How does a protein grip a surface where charged and nonpolar groups sit side by side? Covering a carboxylate strips away its water, so the binder must offer a polar partner in exchange, while a hydrophobic patch next door calls for a close fit. That is the problem at this site on a CGGC domain-containing protein from Bacillota, where aspartates mingle with lysines and nonpolar residues across helices, strands and loops.

Here is the target: MANVLIVACNKIRDISCIACLKCFKAAQLKEGEFARYDSVQIAGLSGCGDCPGLVMPKVGLVMEMADYLLQDVDAIHLATCMVRAKNTAACPIDLNDIKAKLEAKYGKPVVIGTHNY

And here is our starting binder, a nanobody: QLQLVESGGGLVQAGGSLRLSCTASGFRRNMGWFRQGPGKEREFVASIFNSVKYEYYADSVKGRFTISRDNAKNTLYLQMNSLKSEDTAVYYCATNRLARYNIRKPENMKYWGKGTRVTVSS

Predicted starting complex, target first:
Amino acid sequence: MANVLIVACNKIRDISCIACLKCFKAAQLKEGEFARYDSVQIAGLSGCGDCPGLVMPKVGLVMEMADYLLQDVDAIHLATCMVRAKNTAACPIDLNDIKAKLEAKYGKPVVIGTHNY
Amino acid sequence: QLQLVESGGGLVQAGGSLRLSCTASGFRRNMGWFRQGPGKEREFVASIFNSVKYEYYADSVKGRFTISRDNAKNTLYLQMNSLKSEDTAVYYCATNRLARYNIRKPENMKYWGKGTRVTVSS
Repeated sequence: MANVLIVACNKIRDISCIACLKCFKAAQLKEGEFARYDSVQIAGLSGCGDCPGLVMPKVGLVMEMADYLLQDVDAIHLATCMVRAKNTAACPIDLNDIKAKLEAKYGKPVVIGTHNY
Repeated sequence: QLQLVESGGGLVQAGGSLRLSCTASGFRRNMGWFRQGPGKEREFVASIFNSVKYEYYADSVKGRFTISRDNAKNTLYLQMNSLKSEDTAVYYCATNRLARYNIRKPENMKYWGKGTRVTVSS
């Protein structure tokens, strides 16, 4: 069972992807970037921390809460809405840079993407 | 009480191979190998998150060492090939349950085995 944290775009997840239904459905069906797992559970859903992006401190708080709750976090997914936000919301976040920083800080795999478009 | 027991160390000629084992007294989701060379601090070697099929290696061992795990036996393995004299060290397995701590950093590990010595002769 892979326990995954999803990080979503605060702007467009409330406009184009209401309630993150595509991410939850993709995880349920093991589609998109979740197809890499034999089984997957969403351990949490976090926002990007708003523009210009506070992903690192936001994930830090998530990991502290996960430890308090004894919740495992095995991987981090930067949701497809964060990929789309570069064009639809002029998001300044560099996803490759954030992926590298998260991997370096937590020693966990970080995947860009969740559901297929 | 979690206990980690390493085995498989020994003396080997440069270019040779060894396979290390680490047996855990309970299930652990993430585990890693570390080593301490003479007069050096402990350094990261490799880690595995089997649930997400993720393996990570220090640059100095990438391509030569392979980490693996047998969940049924609670056993972590390190296959070491093409050994060099610089690989001479005491090898430790280690773990930490907490999500906020990077398992690639020795200072973040909570549980350590006693170590197994590997000596690579030139």

We number sequentially along each chain, without an antibody scheme. Every structure and every effect on binding here is computed rather than measured.

At the start, binder R29 forms salt bridges with target D72 and D74, binder K53 with target D38, and binder R100 with target D67. The binder's F49, V52 and Y54 cover a patch around target D74, K108 and P109, while its N102 hydrogen-bonds to the end of a target helix. We rank each variant against the baseline, the best design so far.

## Trial 1: S51G

The S51G variant is predicted to engage the target more strongly than the baseline does. The serine hydrogen-bonds to D74 in a target loop, whereas glycine only grazes target M1, A2 and Y37. But binder N30 now bonds to that aspartate, and binder F49 gains contact with target G107. Removing the side chain may let its neighbors settle more comfortably. We carry S51G forward.

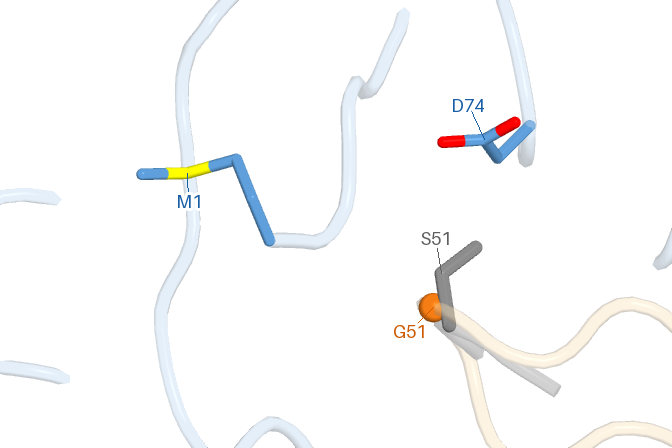
Binder S51G near target M1 and D74, with the old side chain in gray, the new residue in orange and target residues in blue. Here and below, any dashes link polar atoms that lie close in one sampled model; the description keeps to bonds found in a majority of the models.

## Trial 2: A99M and N102L

Where A99M and N102L are made, predicted affinity falls sharply. In the baseline, binder A99 rests against target V73, and binder N102 bonds to the backbone of target A104 and K105. The variant has no reliable bound structure. Methionine may crowd its site, and leucine's side chain cannot hydrogen-bond, but we can't separate these effects.

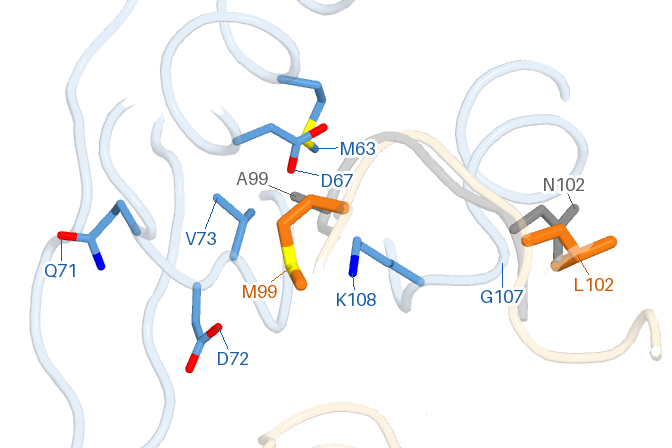
Binder A99M and N102L, with target residues including D67, V73, G107 and K108.

## Trial 3: Y101S

With Y101S in place, the binder is expected to underperform the baseline. Tyrosine and serine both merely brush target Y106, so the local contacts offer little explanation. Elsewhere, the bond from binder N30 to target D74 disappears, which may reflect an indirect shift.

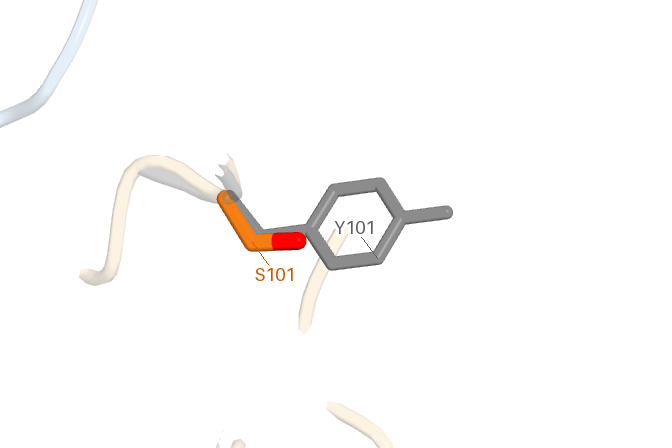
Binder Y101S, with no target residue close enough to be drawn.

## Trial 4: N30H and Y54W

We assess N30H with Y54W, and predicted binding is far below the baseline. Histidine keeps the hydrogen bond to target D74. Tryptophan lies against target P109, as tyrosine does, and also reaches target K108. These contacts don't explain the loss, although either larger ring could introduce strain.

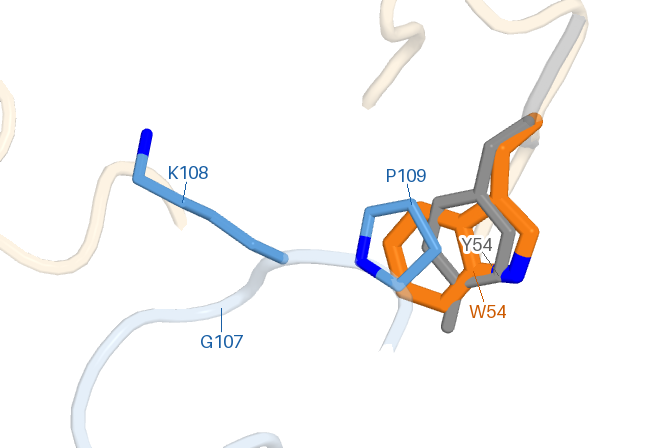
Binder Y54W beside target G107, K108 and P109.

## Trial 5: L98R and R100S

The variant with L98R and R100S is modelled to engage the target about as strongly as the baseline does. Binder position 98 leans on the target's helical D67 as either leucine or arginine. At binder position 100, serine replaces the salt bridge to that aspartate with a hydrogen bond, keeps the backbone bond and touches target M63. Binder N30 loses its bond to target D74. The pair preserves the loop's net charge, which might help here. Our baseline stays put.

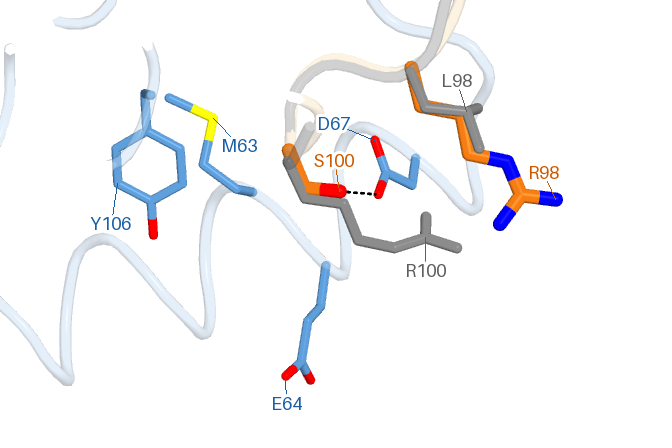
Binder L98R and R100S, with target M63, E64, D67 and Y106.

## Trial 6: F49P and N102D

When we make F49P and N102D, computed affinity drops steeply, and no convincing complex emerges. Proline removes the ring that covers target D74, G107 and K108, and it restricts the backbone. Aspartate, unlike asparagine, has no side-chain donor for the backbone carbonyls of target A104 and K105. Either could be costly.

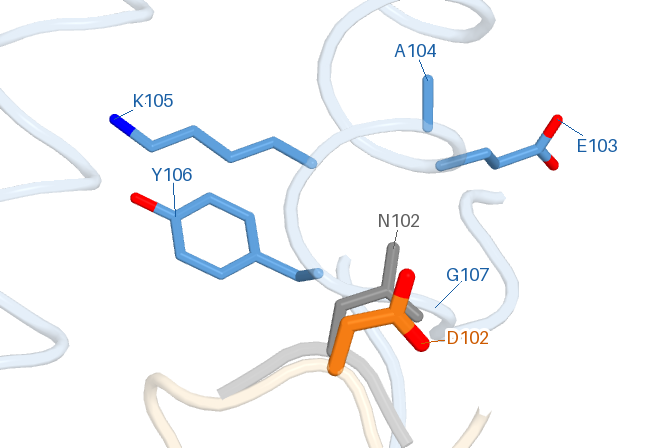
Binder N102D beside the target stretch from E103 to G107.

## Trial 7: F49R and R100I

With F49R and R100I in place, the binder is predicted to fall far short of the baseline. Its placement is uncertain, so we reason from the old contacts. F49R puts a positive charge where a ring meets target K108, and R100I leaves target D67 facing a side chain with no polar group.

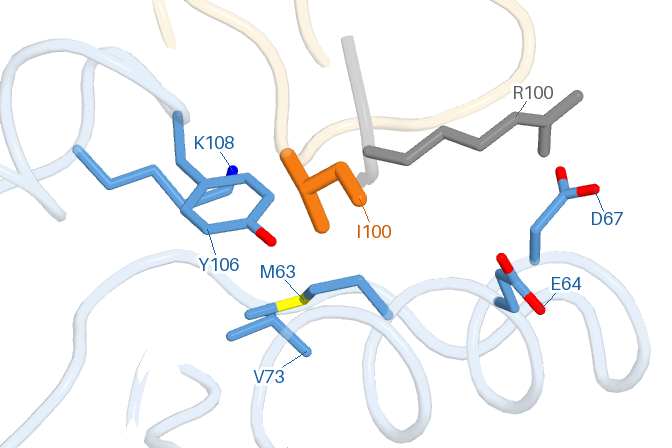
Binder R100I, with target residues including M63, E64 and D67.

## Trial 8: R29G and R97K

We assess R29G with R97K, and the binder is expected to underperform the baseline by a wide margin. Both arginines form salt bridges with target D72, and binder R29 also holds target D74 and the backbone of target M1. Neither replacement keeps a stable contact, and binder N30 lets go of target D74. Lysine retains the charge, so charge alone apparently doesn't secure a contact with this acidic loop.

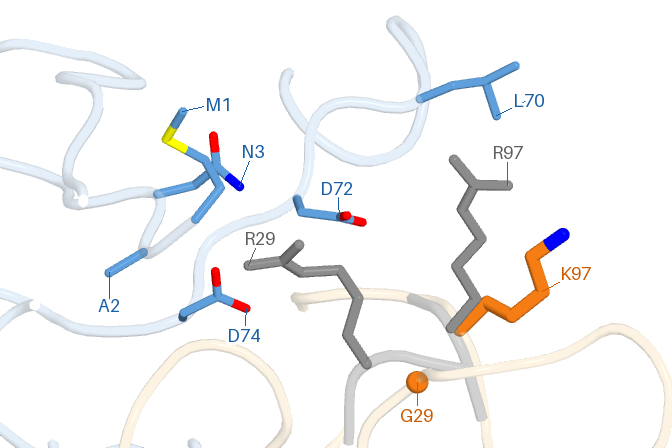
Binder R29G and R97K, with target residues including M1, D72 and D74.

## Trial 9: A99Y and R100I

The variant with A99Y and R100I is predicted to engage the target far less strongly than the baseline does. Both original residues bond to target D67 through their backbones, and the arginine adds a salt bridge. The variant can't be placed with confidence. A bulky ring beside a branched, nonpolar residue may disturb that close backbone approach.

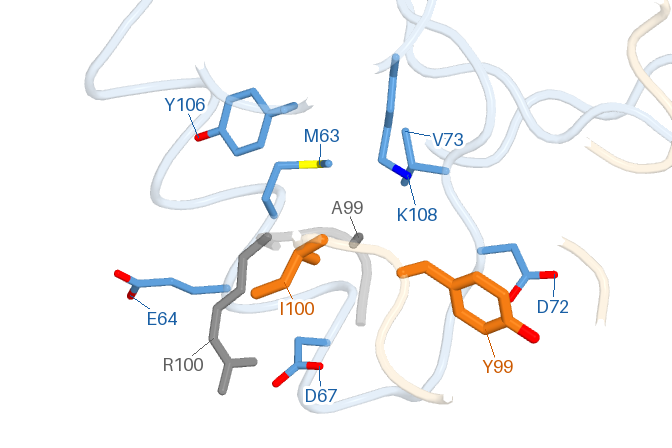
Binder A99Y and R100I, with target residues including D67, D72 and V73.

## Trial 10: F49I and A99Y

Where F49I and A99Y are made, modelled affinity falls a long way. Isoleucine still touches target D74 and K108 but loses G107. Tyrosine keeps the backbone bond to target D67 and trades contact with target V73 for D72 and K108, hydrogen-bonding to D72. Meanwhile, binder N30 loses its bond to target D74, and binder N102 no longer nestles against target K105. New contacts in one place can come with losses in another.

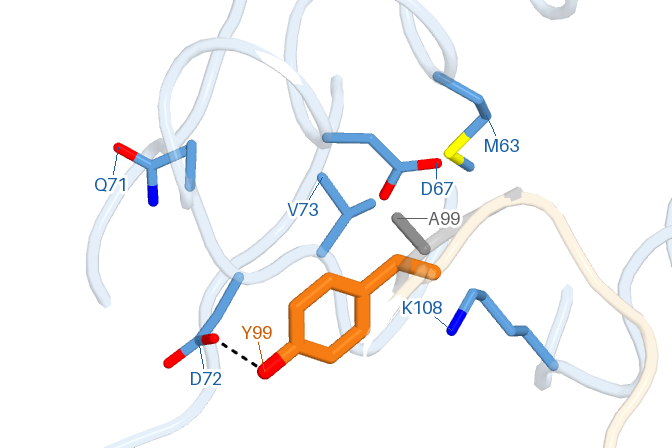
Binder A99Y among target residues including D67, D72, V73 and K108.

## Trial 11: Y54L and L98H

With Y54L and L98H in place, the binder trails the baseline badly in predicted binding. We give up an aromatic ring against target P109, generally a favorable pairing, and a leucine against target D67. Without a dependable structure for the variant, we can't say what replaces those contacts.

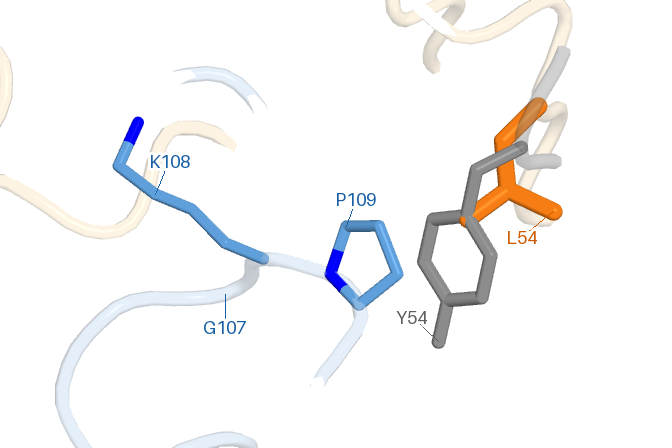
Binder Y54L beside target G107, K108 and P109.

## Trial 12: L98R and N108Y

We assess L98R with N108Y, and computed binding is much weaker than the baseline's, with no trustworthy bound arrangement. In the baseline, binder L98 touches target D67, while binder N108 has no persistent target contact. L98R is tolerated in trial 5, which casts suspicion on N108Y, but there it comes with R100S, so the cause remains open.

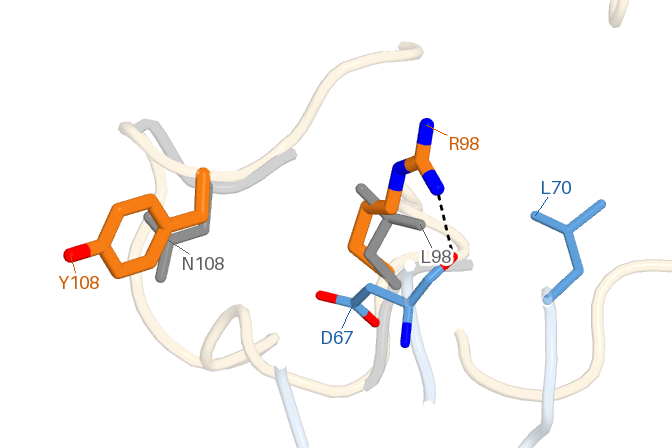
Binder L98R and N108Y, with target D67 and L70.

## Trial 13: R100S

The R100S variant is predicted to engage the target much less strongly than the baseline does. The backbone bond to target D67 survives, the salt bridge becomes a hydrogen bond, and binder N30 releases target D74. Those same changes occur in trial 5 without an overall penalty, so serine's effect seems to depend on its neighbors.

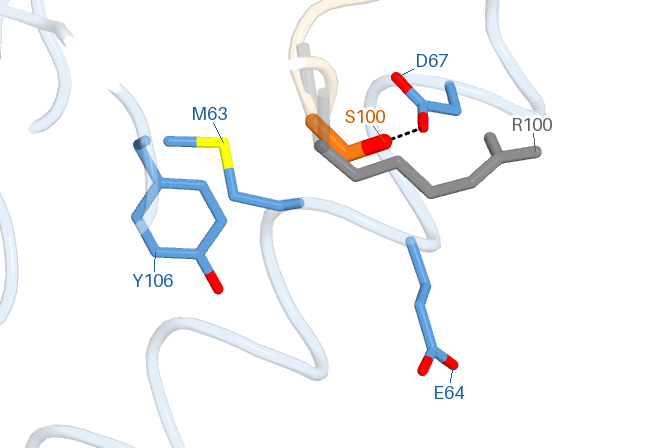
Binder R100S, with target M63, E64, D67 and Y106.

## Trial 14: K53Y and A99F

When we make K53Y and A99F, expected affinity plunges, and the binder finds no well-defined position. K53Y removes the charge that pairs with target D38. A99F puts a large ring where a methyl group meets target V73. Lost attraction and crowding are both plausible.

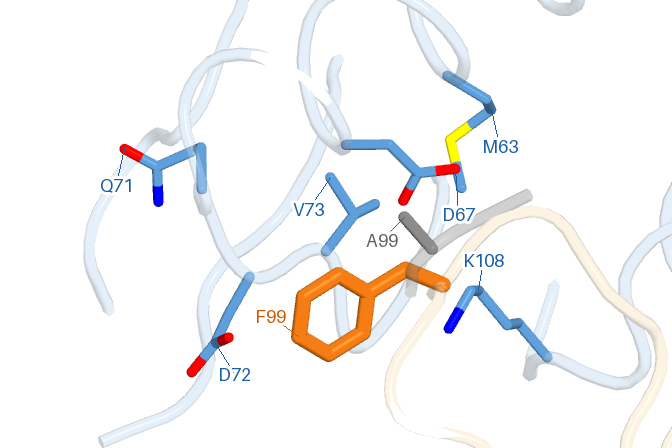
Binder A99F, with target residues including D67, D72 and V73.

## Trial 15: R100S and Y101S

With R100S and Y101S in place, the binder is predicted to outperform the baseline. Notice that each mutation alone ranks below that same baseline. Binder S100 bonds to target D67 through backbone and side chain, while binder S101 only skims target Y106 and K108. Binder N30 loses its bond to target D74, and binder F49 its contact with target G107. The contacts don't account for the gain, though adjacent serines may allow a more favorable loop shape. We carry both forward with S51G.

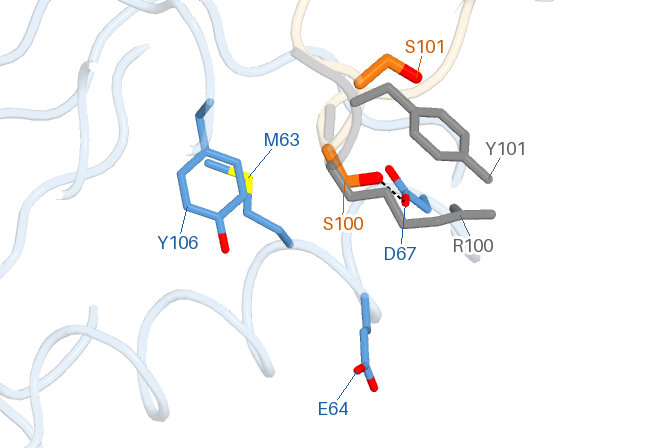
Binder R100S and Y101S, with target M63, E64, D67 and Y106.

## Trial 16: R29Q and I103F

We assess R29Q with I103F, and the binder is expected to outperform the new baseline. Glutamine gives up the salt bridges to target D72 and D74, but hydrogen-bonds to D74 and keeps the bond to the backbone of target M1. Isoleucine lightly touches target Y106 and G107, and phenylalanine only Y106. Elsewhere, binder N30 and F49 regain contact with target D74, and binder V52 reaches target A75. A closer fit there may help, but we can't credit either mutation alone. We keep both.

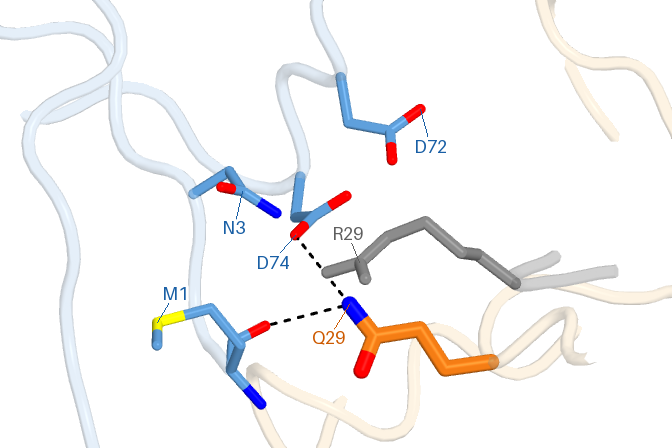
Binder R29Q, with target M1, N3, D72 and D74.

## What this target wants

The best design in the series carries R29Q, S51G, R100S, Y101S and I103F. It ranks far above the start in predicted binding, and its interface is modelled with confidence.

Here is its sequence: QLQLVESGGGLVQAGGSLRLSCTASGFRQNMGWFRQGPGKEREFVASIFNGVKYEYYADSVKGRFTISRDNAKNTLYLQMNSLKSEDTAVYYCATNRLASSNFRKPENMKYWGKGTRVTVSS

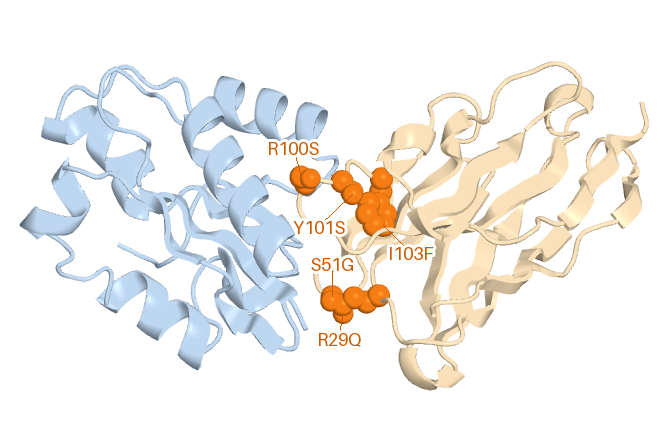
The final complex, with the target in pale blue, the binder in pale orange and side chains that differ from the start as orange spheres.

The predictions favor a mix of charged and neutral partners for the target's aspartates. Binder R28 and K53 pair with target D72 and D38, respectively. The amides of binder Q29 and N30 serve target D74, with glycine preferred over serine at binder position 51. Target D67 takes the hydroxyl of binder S100 and the backbones of binder A99 and S100, with binder L98 alongside.

They also favor keeping aromatic rings at binder positions 49 and 54, against target K108 and its neighbors, and a compact hydrophobic V52 in the binder against target A2, Y37, A75 and P109. Binder N102 supplies an amide for the helix end at target A104 and K105.

What should we avoid? Every variant that enlarges binder A99, or replaces binder F49, Y54 or N102, fares far worse, although each carries another mutation too. So does the variant that strips binder positions 29 and 97 of their contacts with the acidic loop. And at binder positions 100 and 101, avoid either serine as a lone mutation: the predictions favor the two together.